Changing a nanobody against cytochrome c oxidase subunit 6b-3

The target is cytochrome c oxidase subunit 6b-3 from Mesangiospermae: MEDEIELKTAPADFRFPTTNQTRHCFTRYIEFHRCTTAKGEDANECERFAKYYRALCPGEWVDKWNEQRETGTFPGPL

The starting nanobody, numbered sequentially along the chain, is: QVQLVESGGGLVQAGGSLRLSCAASGSFLDILLMGWYRQAPGKQREVVATSLVGSIPSYADSVKGRFTISRDNDKNTVDLQMNNLKPEDTADYYCRATVLFRGGKIAGYWGQGTQVTVSS

Modelled complex:
Amino acid sequence: MEDEIELKTAPADFRFPTTNQTRHCFTRYIEFHRCTTAKGEDANECERFAKYYRALCPGEWVDKWNEQRETGTFPGPL
Amino acid sequence: QVQLVESGGGLVQAGGSLRLSCAASGSFLDILLMGWYRQAPGKQREVVATSLVGSIPSYADSVKGRFTISRDNDKNTVDLQMNNLKPEDTADYYCRATVLFRGGKIAGYWGQGTQVTVSS
């Protein structure tokens, strides 16, 4: 089974219920965008945040949040 | 709908302390971010402190070491402990929350504000 091997999540992921996964998903999404704004789009140190939010967040939520950022409807300031 | 209600503002002498509280209520999936903002007369609204789950709280430079944000995730409340208050902390203080709804949509909400006045 590849699922446990391919998922690199924060150590707290398996200790937190679905609500905590949602909150961490959002936090990693925010941290990625703060990181790339500060250090450049291709900075290796930002990629770990992207791996986390891609593993934790439903794809349709990420698509929605990206759309909200592009259209100026993303709640800020962050 | 989501409502944010602030409390704890008032008049205090310089050097004193106040504790603000904000409670969120309504219909939502979760609250992802809570924070405090302030607006002094004739100035733009500025961020004071934010609490993001799984990250260290963020503070404005002017309040670091004096203010402490804390969040109770079970009660959907956020508090701001304000110590060693200065006249320049006088402002309307606003709670803000970033709220998640079913399907992934997020939206921001403001409270009506609570006045803090610090006399010299």

All structures and effects on binding described here come from computational prediction, and none is measured.

The first mutant is G108->Y, in CDR3, and the modelled interaction gets weaker. The glycine only grazes the target's P75, and with tyrosine there the complex cannot be placed reliably. A large ring may not fit where there was no side chain, but there are no dependable new contacts to confirm that. The starting nanobody remains the best design so far.

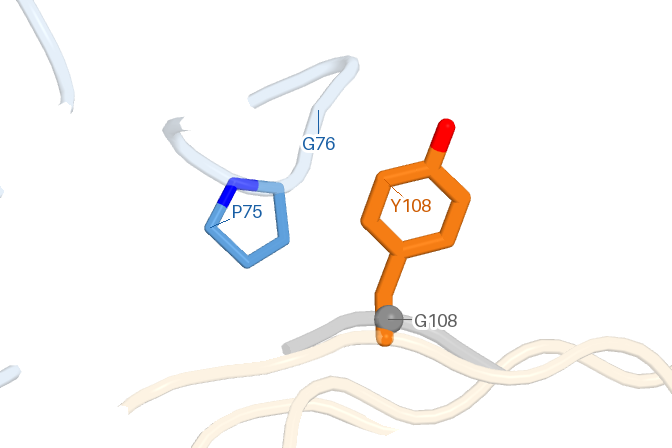
G108->Y is laid onto the earlier design's pose near target P75 and G76, with the old side chain gray, the new one orange and target residues blue. Only one of the repeated predictions is pictured each time, with dashes for its possible hydrogen bonds; the text goes by what most predictions agree on, which may be fewer bonds.

With L100->I + G108->S, both in CDR3, the modelled interaction weakens. Isoleucine keeps the leucine's contact with target T22 and also reaches W61 and W65, while serine stays at the fringe of P75. Elsewhere the binder's I106 picks up target F26, and its L52 loses target I30. The added hydrophobic packing looks helpful, so the contacts do not readily explain the drop. Neither change is kept.

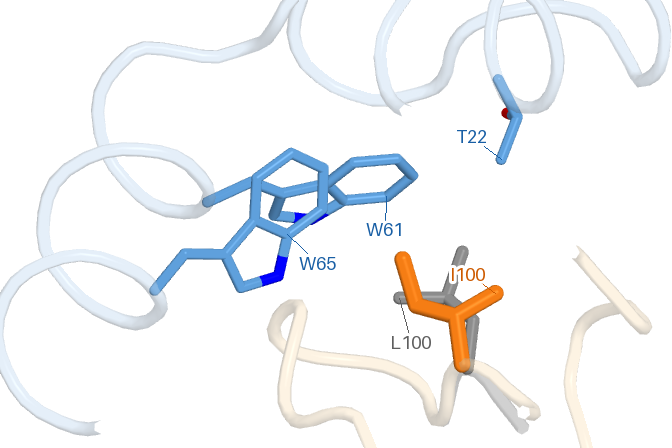
L100->I is shown with target T22, W61 and W65.

Next comes D30->S + T98->L, which gives a weaker modelled interaction. In CDR1, D30 lies against target T19 and R23 and forms a salt bridge with the arginine. Serine is short and uncharged, and merely brushes T22 and R23. In CDR3, the leucine keeps target P75 but trades F26 for G76. Losing the charge pair is a plausible cost, though the leucine could contribute too. The starting design stands.

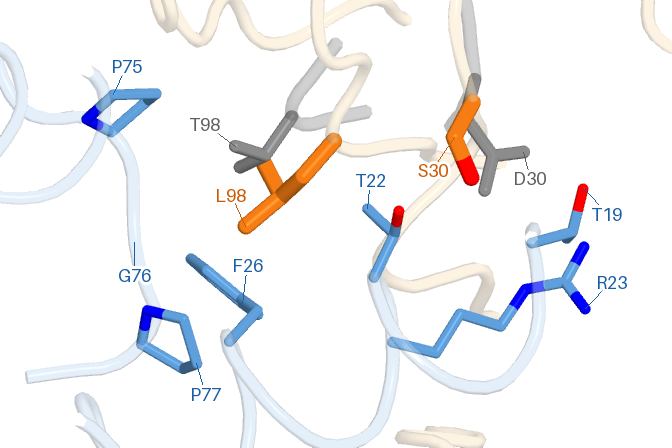
T98->L and D30->S appear with target T19, T22, R23, F26, P75, G76 and P77.

Three CDR3 changes, T98->V + I106->L + G108->S, make the modelled interaction stronger. I106 rests on target W65, whereas L106 also reaches F26, F74 and P75 and makes a backbone hydrogen bond with Q68. Leucine branches farther from the backbone than isoleucine, which may suit this cluster of rings. V98 keeps P75 but not F26, and S108 remains peripheral.

The neighbors shift as well. The binder's R96 gains a hydrogen bond to the backbone of target P75, its L52 moves from target T27 and I30 to P77, and its L32 leaves target R23. Position 106 shows the clearest gain in contacts, but the credit belongs to the set. All three changes go into the new best design so far.

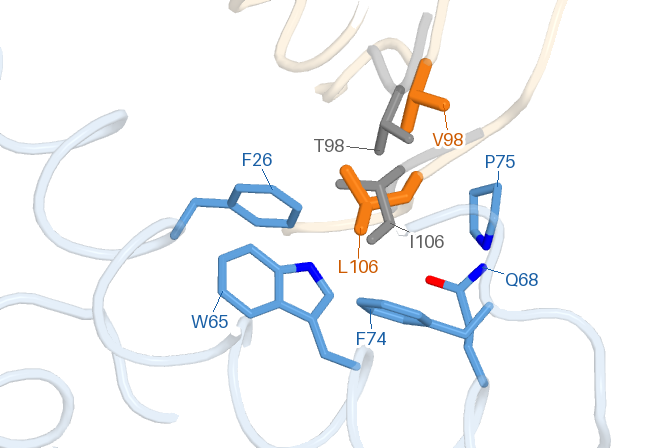
I106->L and T98->V are drawn with target F26, W65, Q68, F74 and P75.

On that background, L32->F in CDR1 leaves the modelled interaction about the same. Leucine sits against target F26, and phenylalanine extends this to T22, R23 and W65. There seems to be room for a ring, but touching more residues brings no clear advantage, so L32 stays.

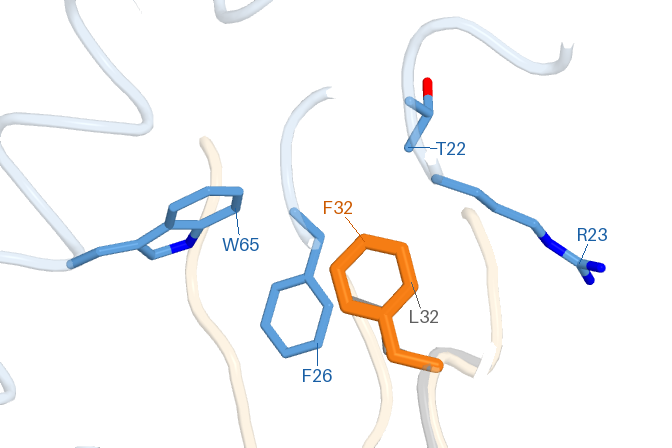
L32->F is shown among target T22, R23, F26 and W65.

For D30->E + G54->L + V98->W, the modelled interaction is much weaker. Glutamate preserves the salt bridge with target R23. In CDR2, G54 hardly meets target T27, while leucine lies across R23, H24 and T27. Tryptophan at 98 adds target F26 and G76 to P75. Meanwhile the binder's L33 and L52 both lose target P77. Enlarging three side chains at once may push the binder out of its fit, and the set is discarded.

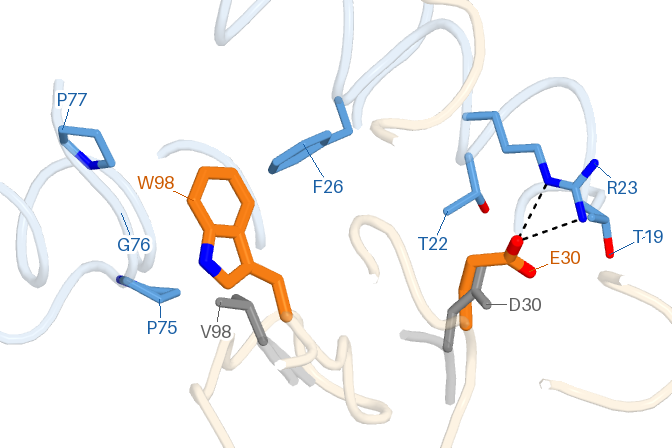
D30->E and V98->W appear with target T19, T22, R23, F26, P75, G76 and P77.

The mutant L52->W + G54->N + V98->R weakens the modelled interaction sharply. Beforehand, L52 in CDR2 rests against target F26 and P77, G54 skims T27, and V98 sits on P75. Afterwards the prediction finds no trustworthy arrangement of the two proteins. Extra bulk, or a charge placed against a nonpolar proline, could be responsible, but the causes cannot be separated. None of these changes carries forward.

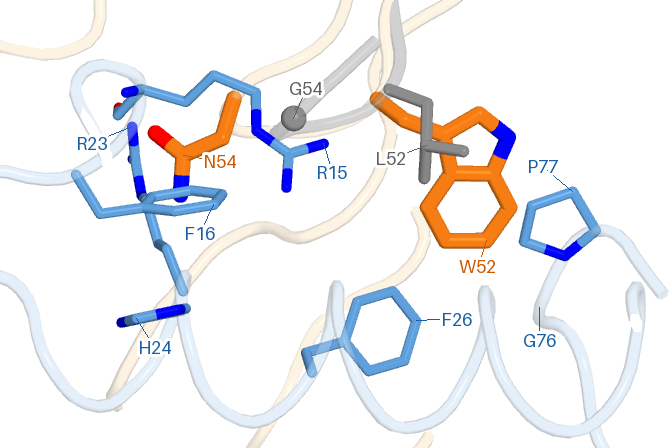
L52->W and G54->N are laid onto the earlier design's pose beside target R15, F16, R23, H24, F26, G76 and P77.

L33->N + L52->V + K105->N also yields a weaker modelled interaction. In CDR1, asparagine replaces the leucine's packing against target P77 with a hydrogen bond to its backbone. The shorter valine at 52 loses target F26 and only just reaches P77. Position 105 in CDR3 stays at the edge of target K64 and Q68. The new hydrogen bond perhaps fails to repay the lost nonpolar contact, and the best design so far is unchanged.

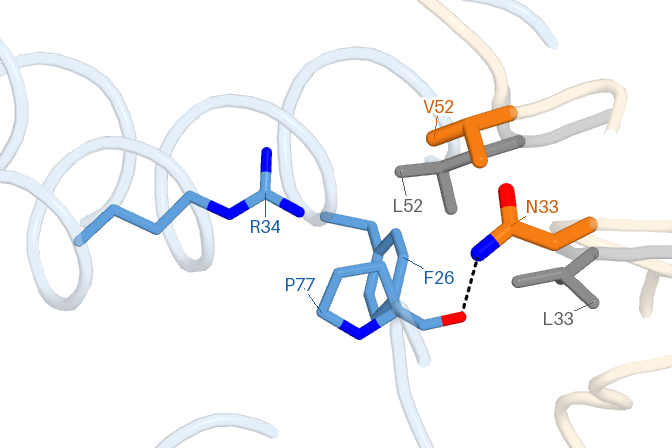
L33->N and L52->V are drawn with target F26, R34 and P77.

G54->S + L100->I makes no real difference to the modelled interaction. Where glycine skims target T27, serine touches H24. Isoleucine keeps the leucine's contact with target W61 and adds T22, and the binder's G103 gains a backbone hydrogen bond with target K64. These modest substitutions appear to be tolerated together, but they are not adopted.

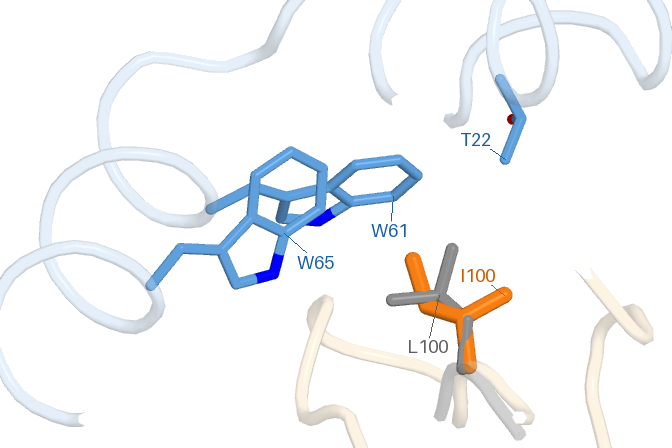
L100->I is pictured beside target T22, W61 and W65.

With L32->G + L33->Y + L100->Y, the modelled interaction becomes far weaker. Glycine gives up nearly all the contact that L32 makes with target F26. Y33 meets target P77 as leucine does, and Y100 spreads from W61 to F26 and W65. Stripping the side chain from 32 is a reasonable suspect, although either tyrosine may also fit poorly. All three leucines stay.

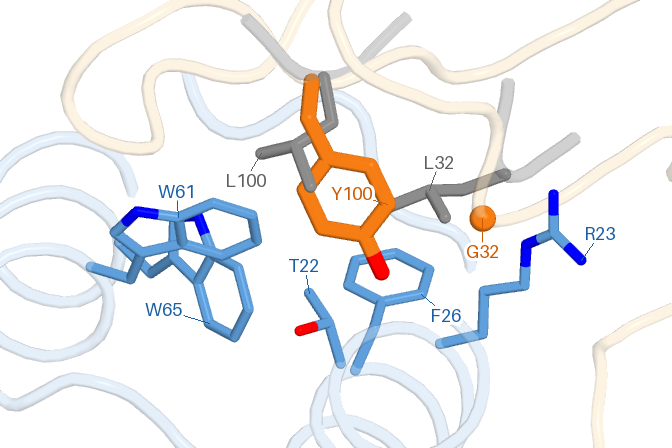
L100->Y and L32->G are shown with target T22, R23, F26, W61 and W65.

Taken alone, L100->I keeps the modelled interaction at about the same strength. Again isoleucine touches target T22 as well as W61, and the binder's G103 makes its backbone hydrogen bond with target K64. On this background the two isomers seem interchangeable, presumably because either offers a nonpolar surface to the tryptophan. L100 is retained.

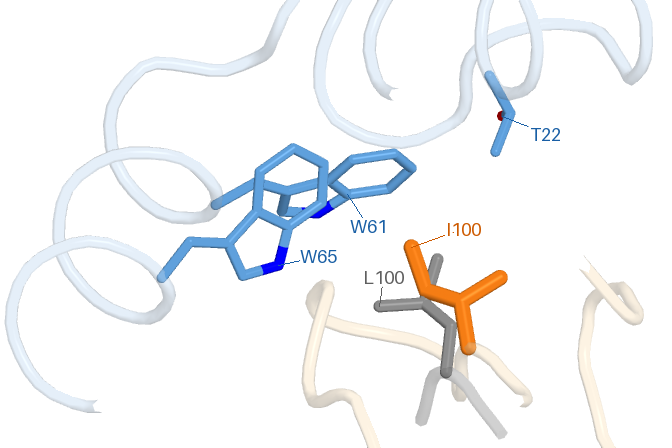
The single change L100->I appears with target T22, W61 and W65.

After V53->I + V98->T, the modelled interaction weakens a great deal. In CDR2, I53 has the same packing against target R23 and backbone hydrogen bond with T27 as valine. Threonine, the starting residue at 98, still sits on target P75 and adds a hydrogen bond to its backbone. The contacts do not account for so large a loss, and both valines remain.

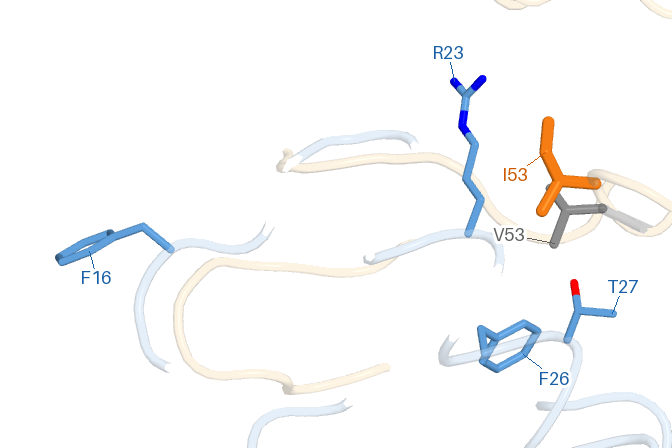
V53->I is drawn with target F16, R23, F26 and T27.

The single change L32->V makes the modelled interaction weaker. Both residues touch target F26, but valine is shorter and branches next to the backbone, so it may cover the ring less well. Since phenylalanine is tolerated here, the position seems to need a side chain with at least leucine's reach. L32 stays.

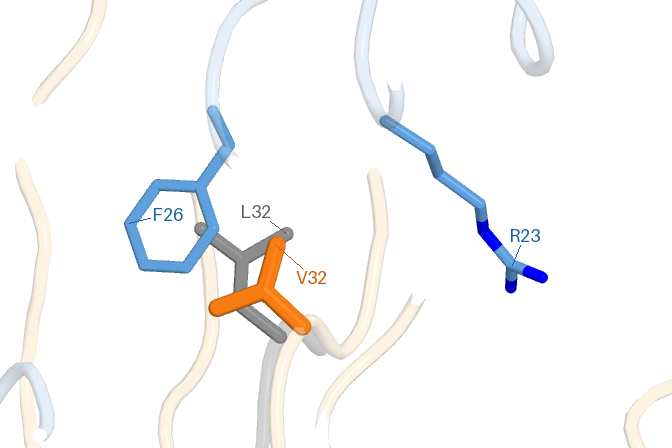
L32->V is shown next to target R23 and F26.

In CDR1, L29->V + L33->K strengthens the modelled interaction. V29 touches target W61 just as leucine does. K33 gives up the leucine's contact with target P77 and finds no consistent partner, and the binder's V53 loses its backbone hydrogen bond with target T27. The gain is not evident from these contacts. Lysine may be comfortable facing solvent, or valine may settle the loop, but neither is tested alone. Both join the best design so far.

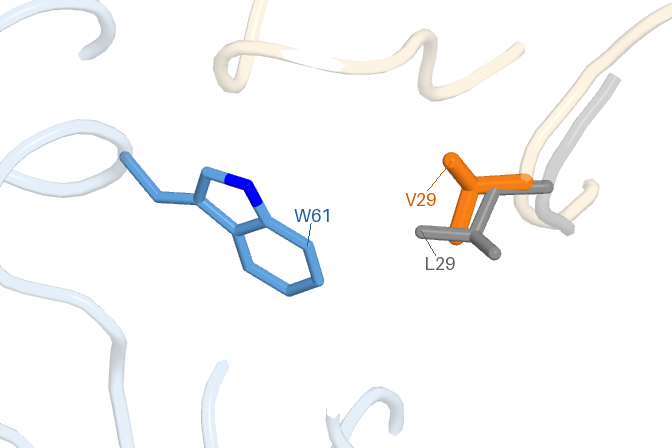
L29->V is pictured with target W61.

From there, V29->M + D30->R produces a much weaker modelled interaction. V29 had been touching target W61 and D30 pairing with R23, and the mutant has no reliable docked position. Arginine puts a positive charge where a negative one faced the target's arginine, so repulsion is a likely contributor, though methionine cannot be cleared. V29 and D30 are kept.

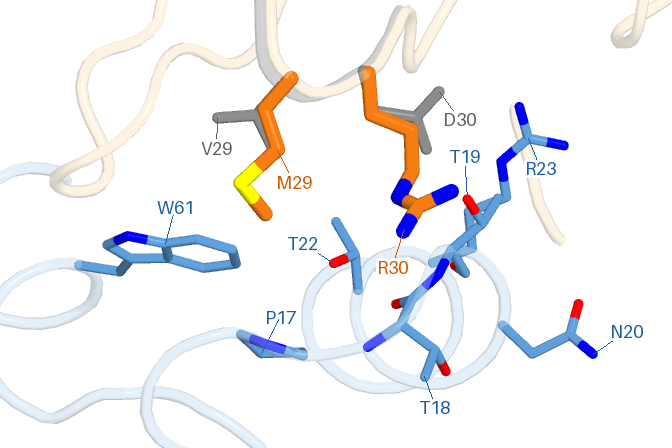
D30->R and V29->M are laid onto the earlier design's pose near target P17, T18, T19, N20, T22, R23 and W61.

The CDR3 mutant G104->A + K105->R + L106->I leaves the modelled interaction far weaker. Alanine keeps the glycine's backbone hydrogen bond with target W65 and adds contact with W61 and K64, while R105 remains marginal. I106 holds on to target W65, P75 and the Q68 hydrogen bond, but exchanges F74 for F26.

Farther off, the binder's V29 loses target W61, its framework N73 loses a hydrogen bond to target R23, and its K33 approaches the like charge of target R34. Small changes in this loop may be repositioning the whole binder. The set is dropped.

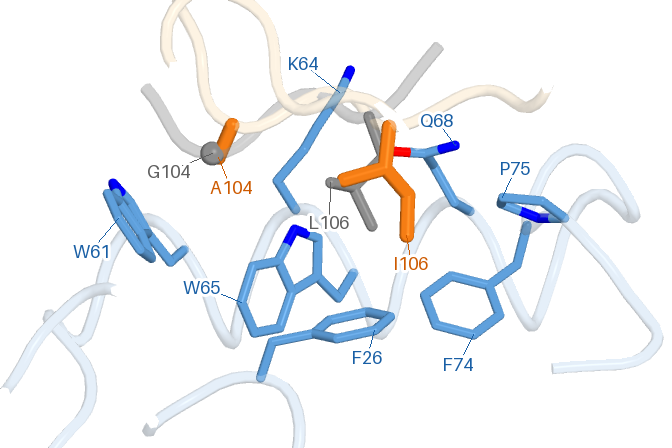
L106->I and G104->A appear with target F26, W61, K64, W65, Q68, F74 and P75.

With D30->E + V53->I + S108->G, the modelled interaction again falls a long way. E30 maintains the salt bridge with target R23, and position 108 still only grazes P75. I53 keeps target R23 and restores the backbone hydrogen bond with T27, but loses F26. The binder's V29 and N73 also let go of target W61 and R23, respectively. D30->E and V53->I have each appeared in another much weaker mutant, which suggests little room for extra length near R23 without proving it for either. Nothing is carried forward.

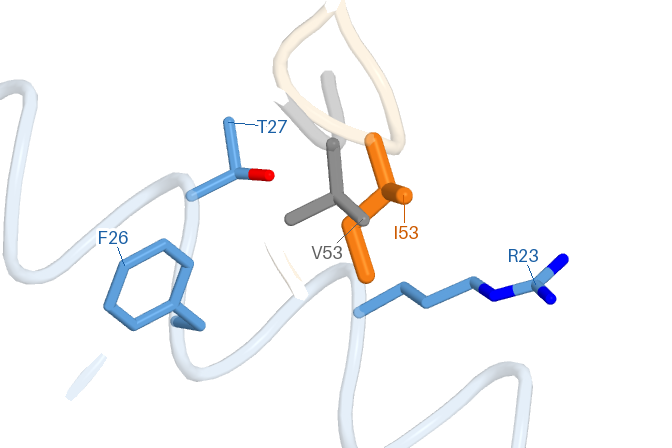
V53->I is shown against target R23, F26 and T27.

R96->Q, alone in CDR3, makes the modelled interaction stronger. Arginine donates a hydrogen bond to the backbone of target P75, while glutamine has no lasting contact with the target. The improvement belongs to this change, yet the contacts do not explain it. One possibility is that holding a long, charged side chain at the interface costs more than its hydrogen bond returns. Q96 becomes part of the best design so far.

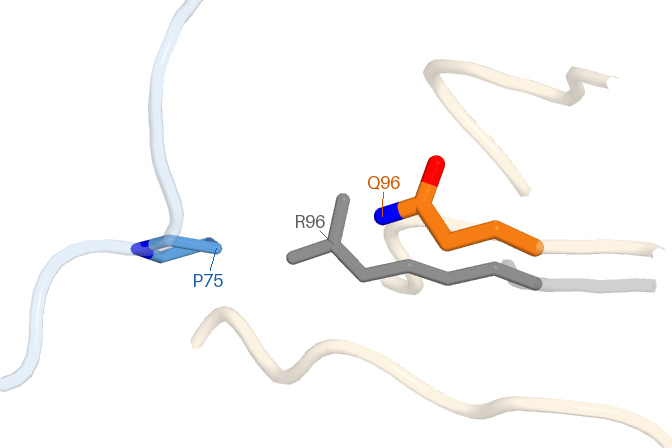
R96->Q is drawn beside target P75.

For L100->R + G103->A + L106->Y, all in CDR3, the modelled interaction is much weaker. L100 had been resting on target W61 and W65, G103 skirting E60, W61 and K64, and L106 lying against W65, F74 and P75. The mutant cannot be positioned with confidence. Putting a charge and a larger ring in place of the two leucines probably disrupts the nonpolar fit, though alanine may play a part. These changes are not kept.

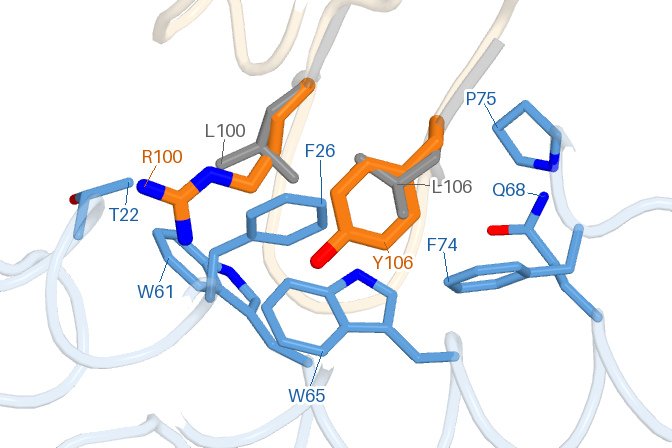
L106->Y and L100->R are laid onto the earlier design's pose with target T22, F26, W61, W65, Q68, F74 and P75.

The best design overall carries L29->V + L33->K + R96->Q + T98->V + I106->L + G108->S. Its modelled interaction is far stronger than that of the starting nanobody, and its interface is predicted with confidence.

Its sequence is: QVQLVESGGGLVQAGGSLRLSCAASGSFVDILKMGWYRQAPGKQREVVATSLVGSIPSYADSVKGRFTISRDNDKNTVDLQMNNLKPEDTADYYCQAVVLFRGGKLASYWGQGTQVTVSS

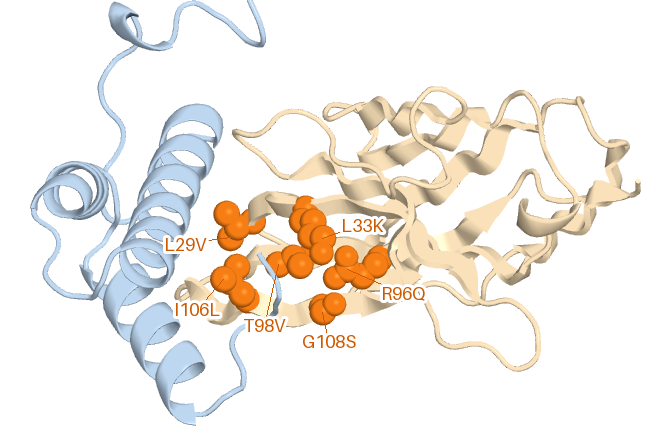
The whole final complex is shown with the target pale blue, the binder pale orange and the side chains that differ from the start as orange spheres.

For this target, the predictions favor medium-sized hydrophobic side chains against the surface formed by F26, W61, W65, F74 and P75. On the binder, that means leucine at 106 against W65, F74 and P75, leucine or isoleucine at 100 against the tryptophans, valine at 98 against P75, and leucine or phenylalanine at 32 against F26. Backbone hydrogen bonds from binder G104 to target W65 and from binder L106 to target Q68 accompany this packing.

Around target R23, the favored arrangement is aspartate at 30 for the salt bridge, valine at 53 touching both R23 and F26, and a hydrogen bond from framework N73. The binder's R71 remains near R23 despite their like charges. Toward the target's C-terminal loop, glutamine is preferred to arginine at 96, and lysine is accommodated at 33, where it ends up against target L78.

The predictions argue against valine at 32 and tyrosine at 108, each tested alone. With less certainty, because the changes come in groups, they also disfavor glycine at 32, replacing D30, lengthening V53, and putting arginine or large rings at 98 and 100 or tyrosine at 106. They favor a close fit over added contacts, since several mutants touch more of the target and still have an unchanged or weaker modelled interaction.